The target is a transcriptional regulator from Comamonadaceae, and the sequence used here may be just one domain of it. The site is a mixed surface of helices and loops, approached by a nanobody (VHH).

Target sequence: MNLRSYLDLLPHGDIRKFAQRLCISSVYLQQLAARLDGRRPSPGLCRRIERETDGAVTLAELRPEDWMEIWPEIAESQSAAIVPA

Starting nanobody: QVQLQESGGGLVQPGGSLRLSCTASESLSNFLTMGWYRQISGKERELVARINMEPGFTDYSDSVKGRFTITRDNTKNTVYLQMNSLKRGDTAVYYCNALFVEDKRLSKIWGQGTQVTVSS

Predicted structure:
């Protein structure tokens, strides 16, 4: 799911706590969710968001243009995981 | 009411393999993510492997990368953890969990756990 949709499922007080766990301001978090000026989280922040959302918000959702270049090993392993065992 | 049932735990020698299963009472398409966590005696529960149901992204802890594989079978509402090259340090209770949306809120559920013991 996208970051905006994830945050909309949280109570407003929990959005501030979520930003604190990410070590960022609530303002910056809302700017990332709104995709203001094409803002994208740093690679490290993307991994923290993925972890803190239990994988609900993906690296591809956070950085759609370049996630495969940043994490080629993850991109390769994801095509294998889609195939049923 | 959503339920998860783990199975497949047991006793195995170092270097051996096991496959854990987690069967949901509902379609896997109803979940955002499913994952395997483990609790080593005297330690906090830690992530082992996770799968995002859409688009199918996987993530692994560094301690299991290259040895463990998470997969799913949507027709059986089941997620698997294939554990290869098992080490004594992998001895733990393994828990399945699922993350989903219920009544406009995030909800998380846990299975009851299955014991994995790696011993010579």
């Amino acid at each position: 799911m996208n970051l905006r949709s994830y945050l909309d499922l949280l109570p407003h007080g929990d959005i501030r706590k979520f930003a604190q766990r990410l070590c960022i301001s609530s303002v910056y978090l809302q700017q990332l969710a709104a995709r203001l000026d094409g803002r994208r989280p740093s690679p490290g922040l993307c991994r923290r968001i993925e972890r803190e959302t239990d994988g609900a918000v993906t690296l591809a959702e956070l950085r759609p243009e370049d996630w495969m270049e940043i994490w080629p090993e993850i991109a390769e392993s994801q095509s294998a995981a889609i195939v049923p065992a | 009411q959503v339920q998860l049932q783990e199975s497949g735990g047991g006793l195995v020698q170092p270097g051996g393999s096991l496959r854990l299963s987690c069967t949901a009472s509902e379609s896997l398409s109803n979940f955002l993510t499913m994952g395997w966590y483990r609790q080593i005696s005297g330690k906090e529960r830690e992530l082992v492997a996770r799968i995002n149901m859409e688009p199918g992204f996987t993530d692994y802890s560094d301690s299991v990368k290259g040895r463990f594989t998470i997969t799913r079978d949507n027709t059986k509402n089941t997620v698997y953890l294939q554990m290869n090259s098992l080490k004594r340090g992998d001895t733990a209770v393994y828990y399945c969990n699922a993350l989903f949306v219920e009544d406009k809120r995030l909800s998380k559920i846990w299975g009851q756990g299955t014991q994995v013991t790696v011993s010579s």

All the structures and binding outcomes below are computational estimates, and none has been measured. Numbering runs sequentially along each chain and follows no antibody scheme. Each variant is built on the best design so far, the incumbent, and compared with it.

With T33Y in CDR1, predicted binding goes down sharply. The binder's Thr33 hydrogen-bonds to the backbone of target Asp54 and rests against Gly55. The tyrosine variant has no reliable modelled pose, so its contacts are unknown. A plausible reading is that a large ring cannot fit where the binder lies so close to the target's main chain.

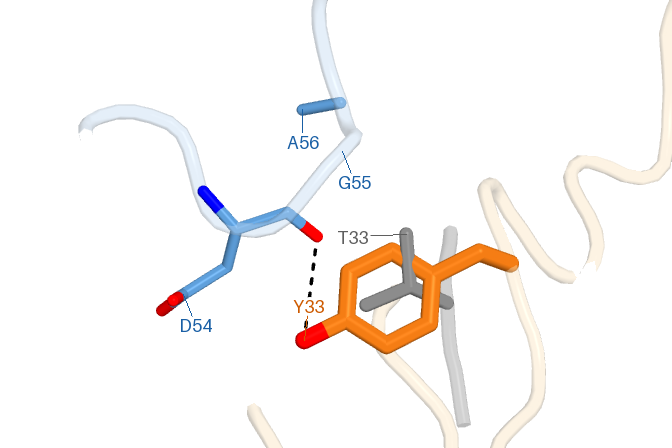
T33Y near target Asp54, Gly55 and Ala56, with the old side chain in gray, the new one in orange and the target's residues in blue. Here and below, any dashes link polar atoms that lie close in one sampled model; the description keeps to bonds found in a majority of the models.

Under N52Y and K108Y together, predicted affinity moves far downward. In the incumbent, Asn52 in CDR2 hydrogen-bonds to the backbone of target Gly55, and Lys108 in CDR3 forms a salt bridge with target Asp54. Both give way to bulky aromatics, and no trustworthy pose emerges. Either mutation could be responsible, or both.

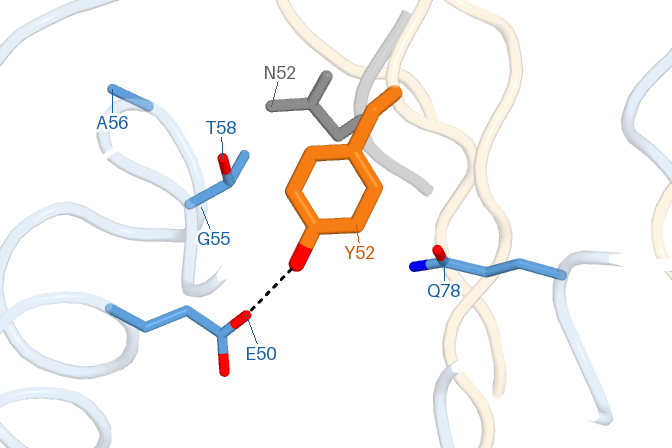
N52Y, shown with target Glu50, Gly55, Ala56, Thr58 and Gln78.

For the pair T33V and K108D, the computed verdict is strongly destabilizing for binding. Valine lacks the hydroxyl of the binder's Thr33, which hydrogen-bonds to the backbone of target Asp54, while aspartate replaces Lys108's salt bridge partner for that same residue with a like charge. The complex cannot be modelled with confidence, and this variant cannot separate the two effects.

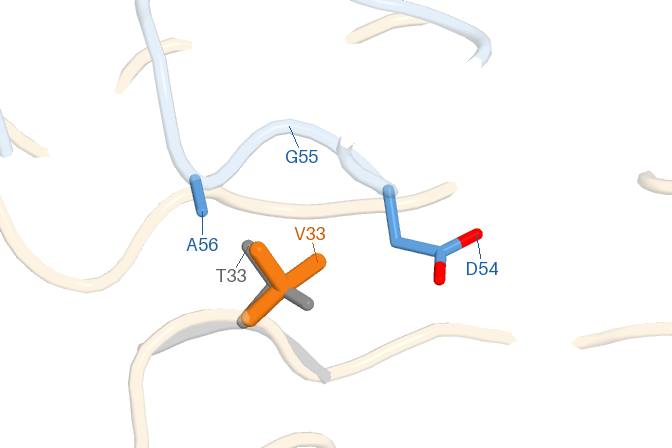
T33V laid onto the earlier design's pose, beside target Asp54, Gly55 and Ala56.

L106I in CDR3 appears inconsequential for predicted binding, so the incumbent stays. The binder's Leu106 sits against Tyr6 and Leu9 on a target helix, and isoleucine reaches the same residues. This hydrophobic patch seems to accept either branching pattern in a side chain of this size.

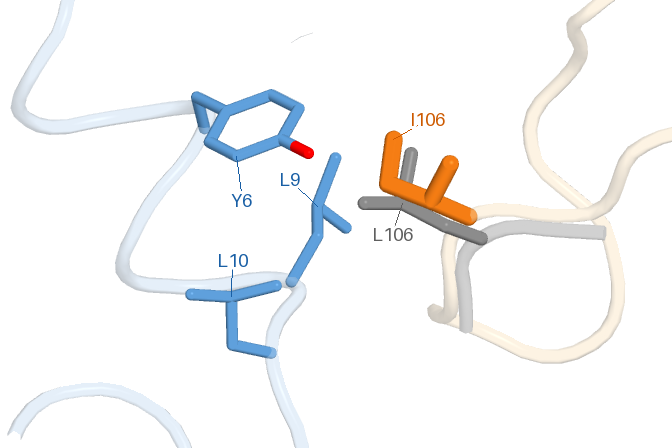
L106I next to target Tyr6, Leu9 and Leu10.

The T58N variant shows poorer predicted binding. This CDR2 position touches target Ala81 as either threonine or asparagine, but elsewhere the binder's Leu32 loses contact with target Ala56. An amide may be a poorer neighbor for alanine's methyl group, though the local contacts do not really explain the drop.

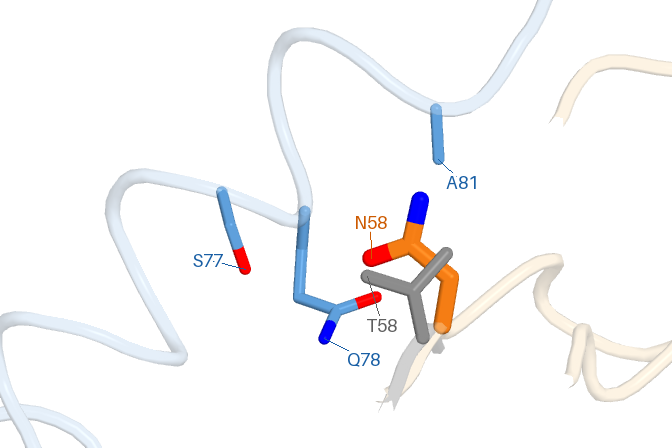
T58N with target Ser77, Gln78 and Ala81.

After N52D, the binder is expected to hold the target far more loosely than the incumbent does. Asn52's hydrogen bond to the backbone of target Gly55 is at stake again, this time with hardly any change in size, and no dependable pose results. Asparagine can donate a hydrogen bond to a backbone carbonyl, whereas aspartate cannot and brings a charge toward an already acidic area. With the tyrosine variant also in mind, I infer that this position suits a small, neutral donor.

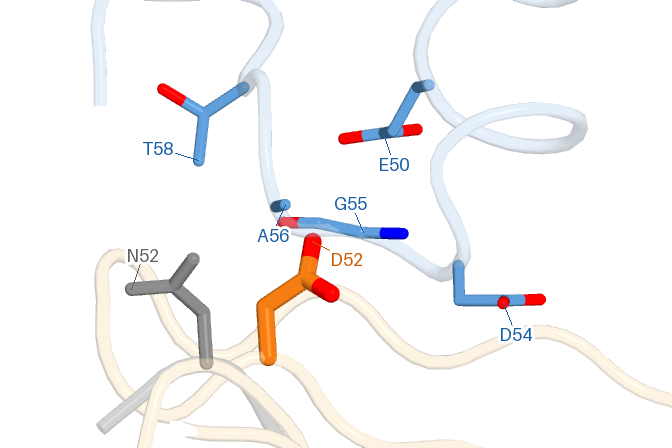
N52D among target Glu50, Asp54, Gly55, Ala56 and Thr58.

What happens with L106S is that predicted binding falls steeply. Serine is too short and polar to cover target Tyr6 and Leu9 as leucine does, and the variant has no convincing pose. Since isoleucine is tolerated here, the likely requirement is hydrophobic bulk.

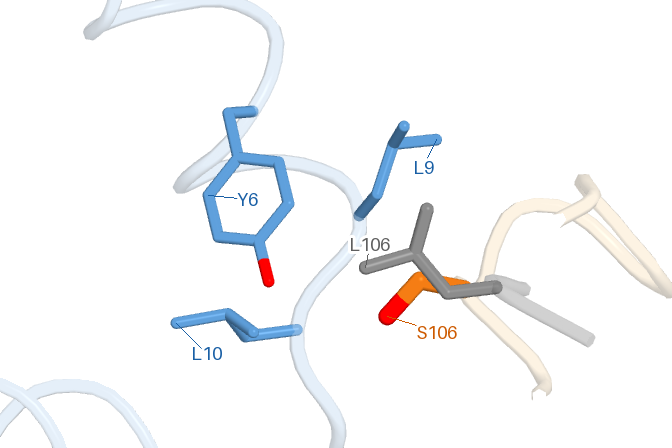
L106S beside target Tyr6, Leu9 and Leu10.

Under T33V combined with T58M, predicted affinity moves upward, and both mutations enter the incumbent. The binder's Val33 gives up threonine's hydrogen bond to the Asp54 backbone and lies against target Gly55 and Ala56. Met58 keeps the contact with target Ala81, extends to Gln78 and Ser79, and hydrogen-bonds to Gln78 through its own backbone.

The neighbors shift too. The binder's Asn52 gains a hydrogen bond to the backbone of target Ala56 and Phe57 reaches target Leu59, while Leu32 leaves Ala56 and Arg50 loses its bond to the Asp54 backbone. Neither mutation can take the credit alone, but Val33, also present in the earlier pairing with K108D, is evidently compatible with a good modelled interface.

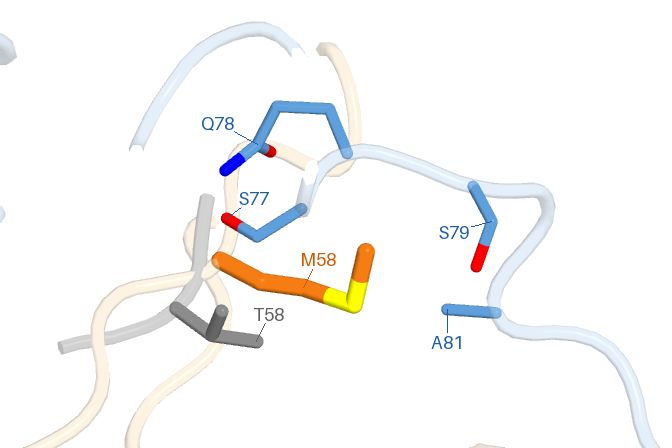
T58M alongside target Ser77, Gln78, Ser79 and Ala81.

For P55S in CDR2, the computed verdict is stabilizing for binding, and the serine is carried forward. The binder's Pro55 makes no consistent contact, and serine only grazes target Thr58. Next door, however, the binder's Glu54 gains a hydrogen bond to the backbone of target Met1. Removing proline's backbone constraint may let the loop settle better, which could matter more than serine's own side chain.

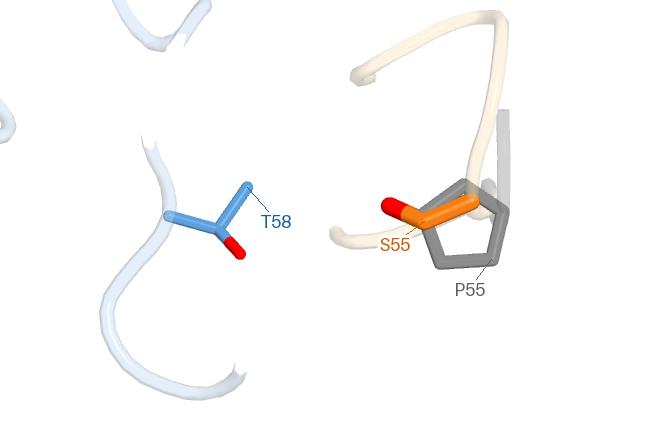
P55S near target Thr58.

D59N in CDR2 appears beneficial to predicted binding and joins the incumbent. The binder's Asp59 has a salt bridge with target Arg47 in the starting design, but by this stage it is left only with an unfavorable neighbor, the like-charged target Glu50. Asparagine keeps the shape, drops the charge and hydrogen-bonds to Glu50. Turning repulsion into attraction probably outweighs the contact that the binder's Met58 loses with target Ala81.

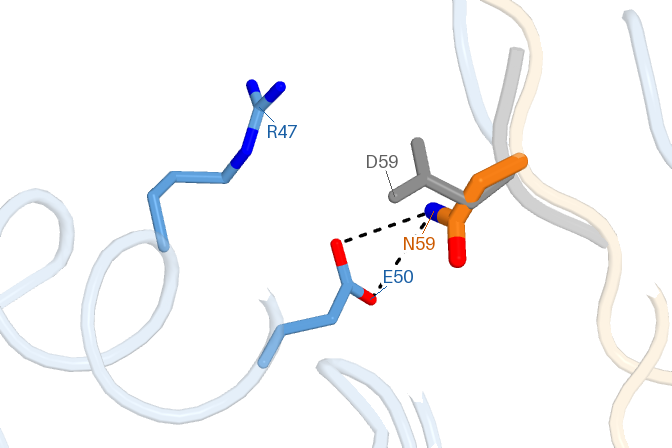
D59N with target Arg47 and Glu50.

The V33N variant shows poorer predicted binding. Asparagine restores a hydrogen bond to the backbone of target Asp54 but gives up valine's packing on Gly55 and Ala56. The binder's Arg50 and Asn52 also lose their hydrogen bonds to the backbones of target Glu50 and Ala56, respectively. A compact, branched residue such as valine or threonine seems to seat this region better, and a new hydrogen bond is a poor trade if it unsettles the neighbors.

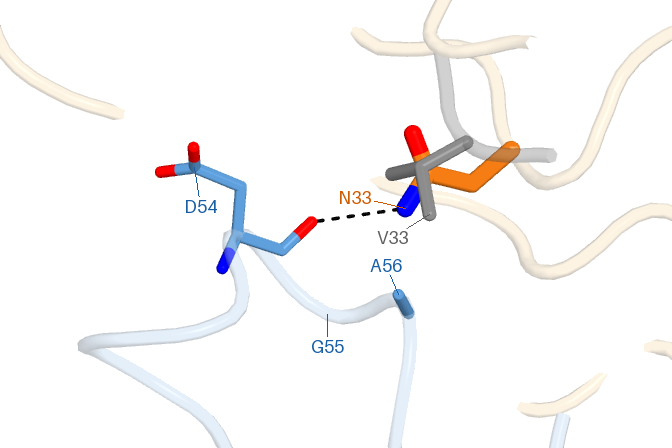
V33N beside target Asp54, Gly55 and Ala56.

After S55D, the binder is predicted to hold on about as tightly as the incumbent does. Aspartate turns serine's glancing contact with target Thr58 into a hydrogen bond, and the binder's Arg105 picks up contact with target Pro11. These additions bring no clear gain, perhaps because a bond at the rim merely replaces one to water. Ser55 stays.

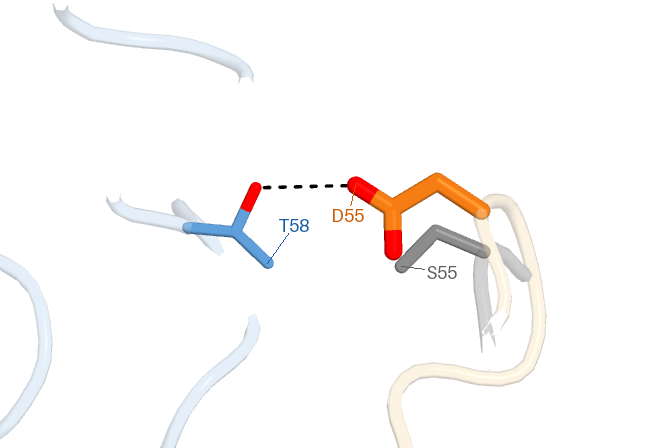
S55D next to target Thr58.

With S55N and K108D together, predicted binding stays put, and neither is kept. The binder's Asn55 hydrogen-bonds to target Thr58, much as aspartate does. Asp108 loses lysine's salt bridge with target Asp54 and finds no lasting partner. Unless the two effects cancel, that salt bridge is dispensable in this background. It is also a reason not to blame K108D alone for the earlier collapse with T33V, although the surrounding sequence has changed since then.

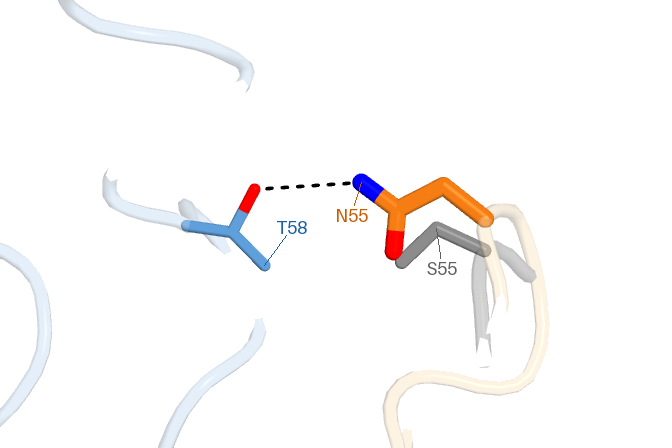
S55N next to target Thr58.

Under F57M in CDR2, predicted affinity moves downward. The binder's Phe57 nestles among target Thr58, Leu59, Ala60, Trp67, Ile74 and Gln78. Methionine keeps much of this packing but misses Leu59 and Ile74. It is hydrophobic and long, yet a flexible chain probably fills the space less well than a broad, rigid ring.

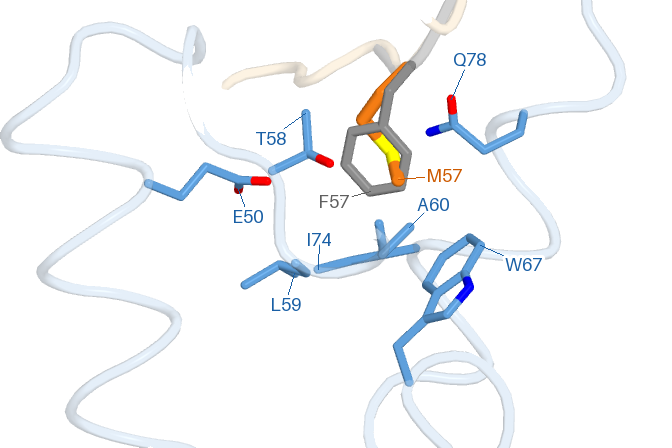
F57M among target Glu50, Thr58, Leu59, Ala60, Trp67, Ile74 and Gln78.

For F57I, the computed verdict is strongly destabilizing for binding. Isoleucine still touches target Thr58, Trp67 and Gln78, but loses Ala60 as well as Leu59 and Ile74. The binder's framework residue Tyr60 also comes away from target Ser77. Being shorter than methionine and branched near the backbone, isoleucine presumably leaves more of the pocket empty.

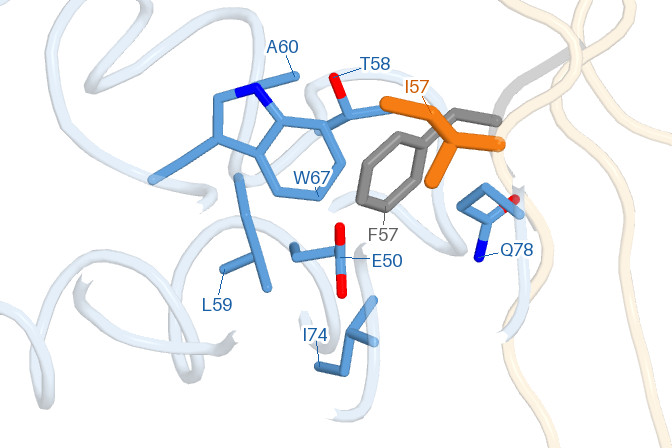
F57I among target Glu50, Thr58, Leu59, Ala60, Trp67, Ile74 and Gln78.

F57V together with K108R appears severely detrimental to predicted binding. The binder's Val57 retains only target Thr58 and Gln78, so even Trp67 is now out of reach. The binder's Met58 no longer packs against Gln78, and Tyr60 loses Ser77. Arg108 preserves the salt bridge with target Asp54. The mutations are not tested separately, but the retained bridge and the other results at position 57 make valine the likelier cause.

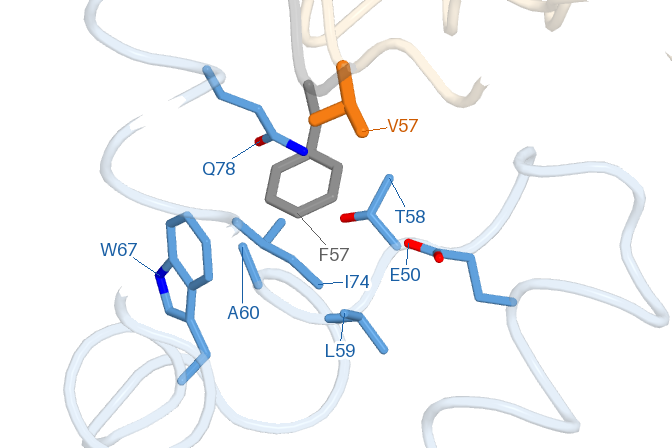
F57V among target Glu50, Thr58, Leu59, Ala60, Trp67, Ile74 and Gln78.

The best design overall carries T33V, P55S, T58M and D59N. It is predicted to bind far better than the starting nanobody, and its interface is modelled with confidence.

Final nanobody: QVQLQESGGGLVQPGGSLRLSCTASESLSNFLVMGWYRQISGKERELVARINMESGFMNYSDSVKGRFTITRDNTKNTVYLQMNSLKRGDTAVYYCNALFVEDKRLSKIWGQGTQVTVSS

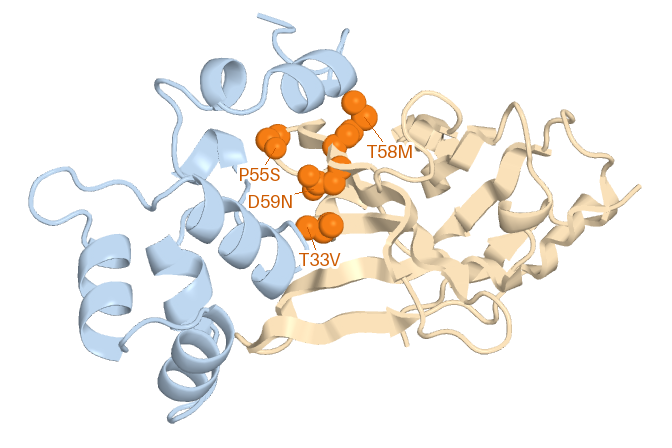
The whole final complex, with the target in pale blue, the binder in pale orange and the side chains that differ from the start as orange spheres.

The predictions favor a binder that covers two hydrophobic areas of this target. The pocket around target Leu59, Ala60, Trp67 and Ile74 is best served by phenylalanine at binder position 57, with every smaller or more flexible replacement faring worse. The patch at target Tyr6 and Leu9 wants leucine or isoleucine at binder position 106, and serine is one to avoid there.

Along the target's Asp54 to Ala56 loop, the models favor a close fit to the backbone, with asparagine at binder position 52 and a compact residue at 33, where valine is preferred to asparagine. Tyrosine at 33 and aspartate at 52 are strongly disfavored. Facing target Glu50, binder position 59 does better as a neutral hydrogen-bond donor than as an acid. Methionine at binder position 58 sits well against target Gln78, though its predicted benefit is seen only together with Val33.

There seems to be more freedom at binder position 55, where serine improves on proline and other small polar residues do about as well, and at 108, whose salt bridge may be optional in the improved design. Overall, the predictions reward filled hydrophobic pockets and relief of charge repulsion more reliably than extra hydrogen bonds at the edge.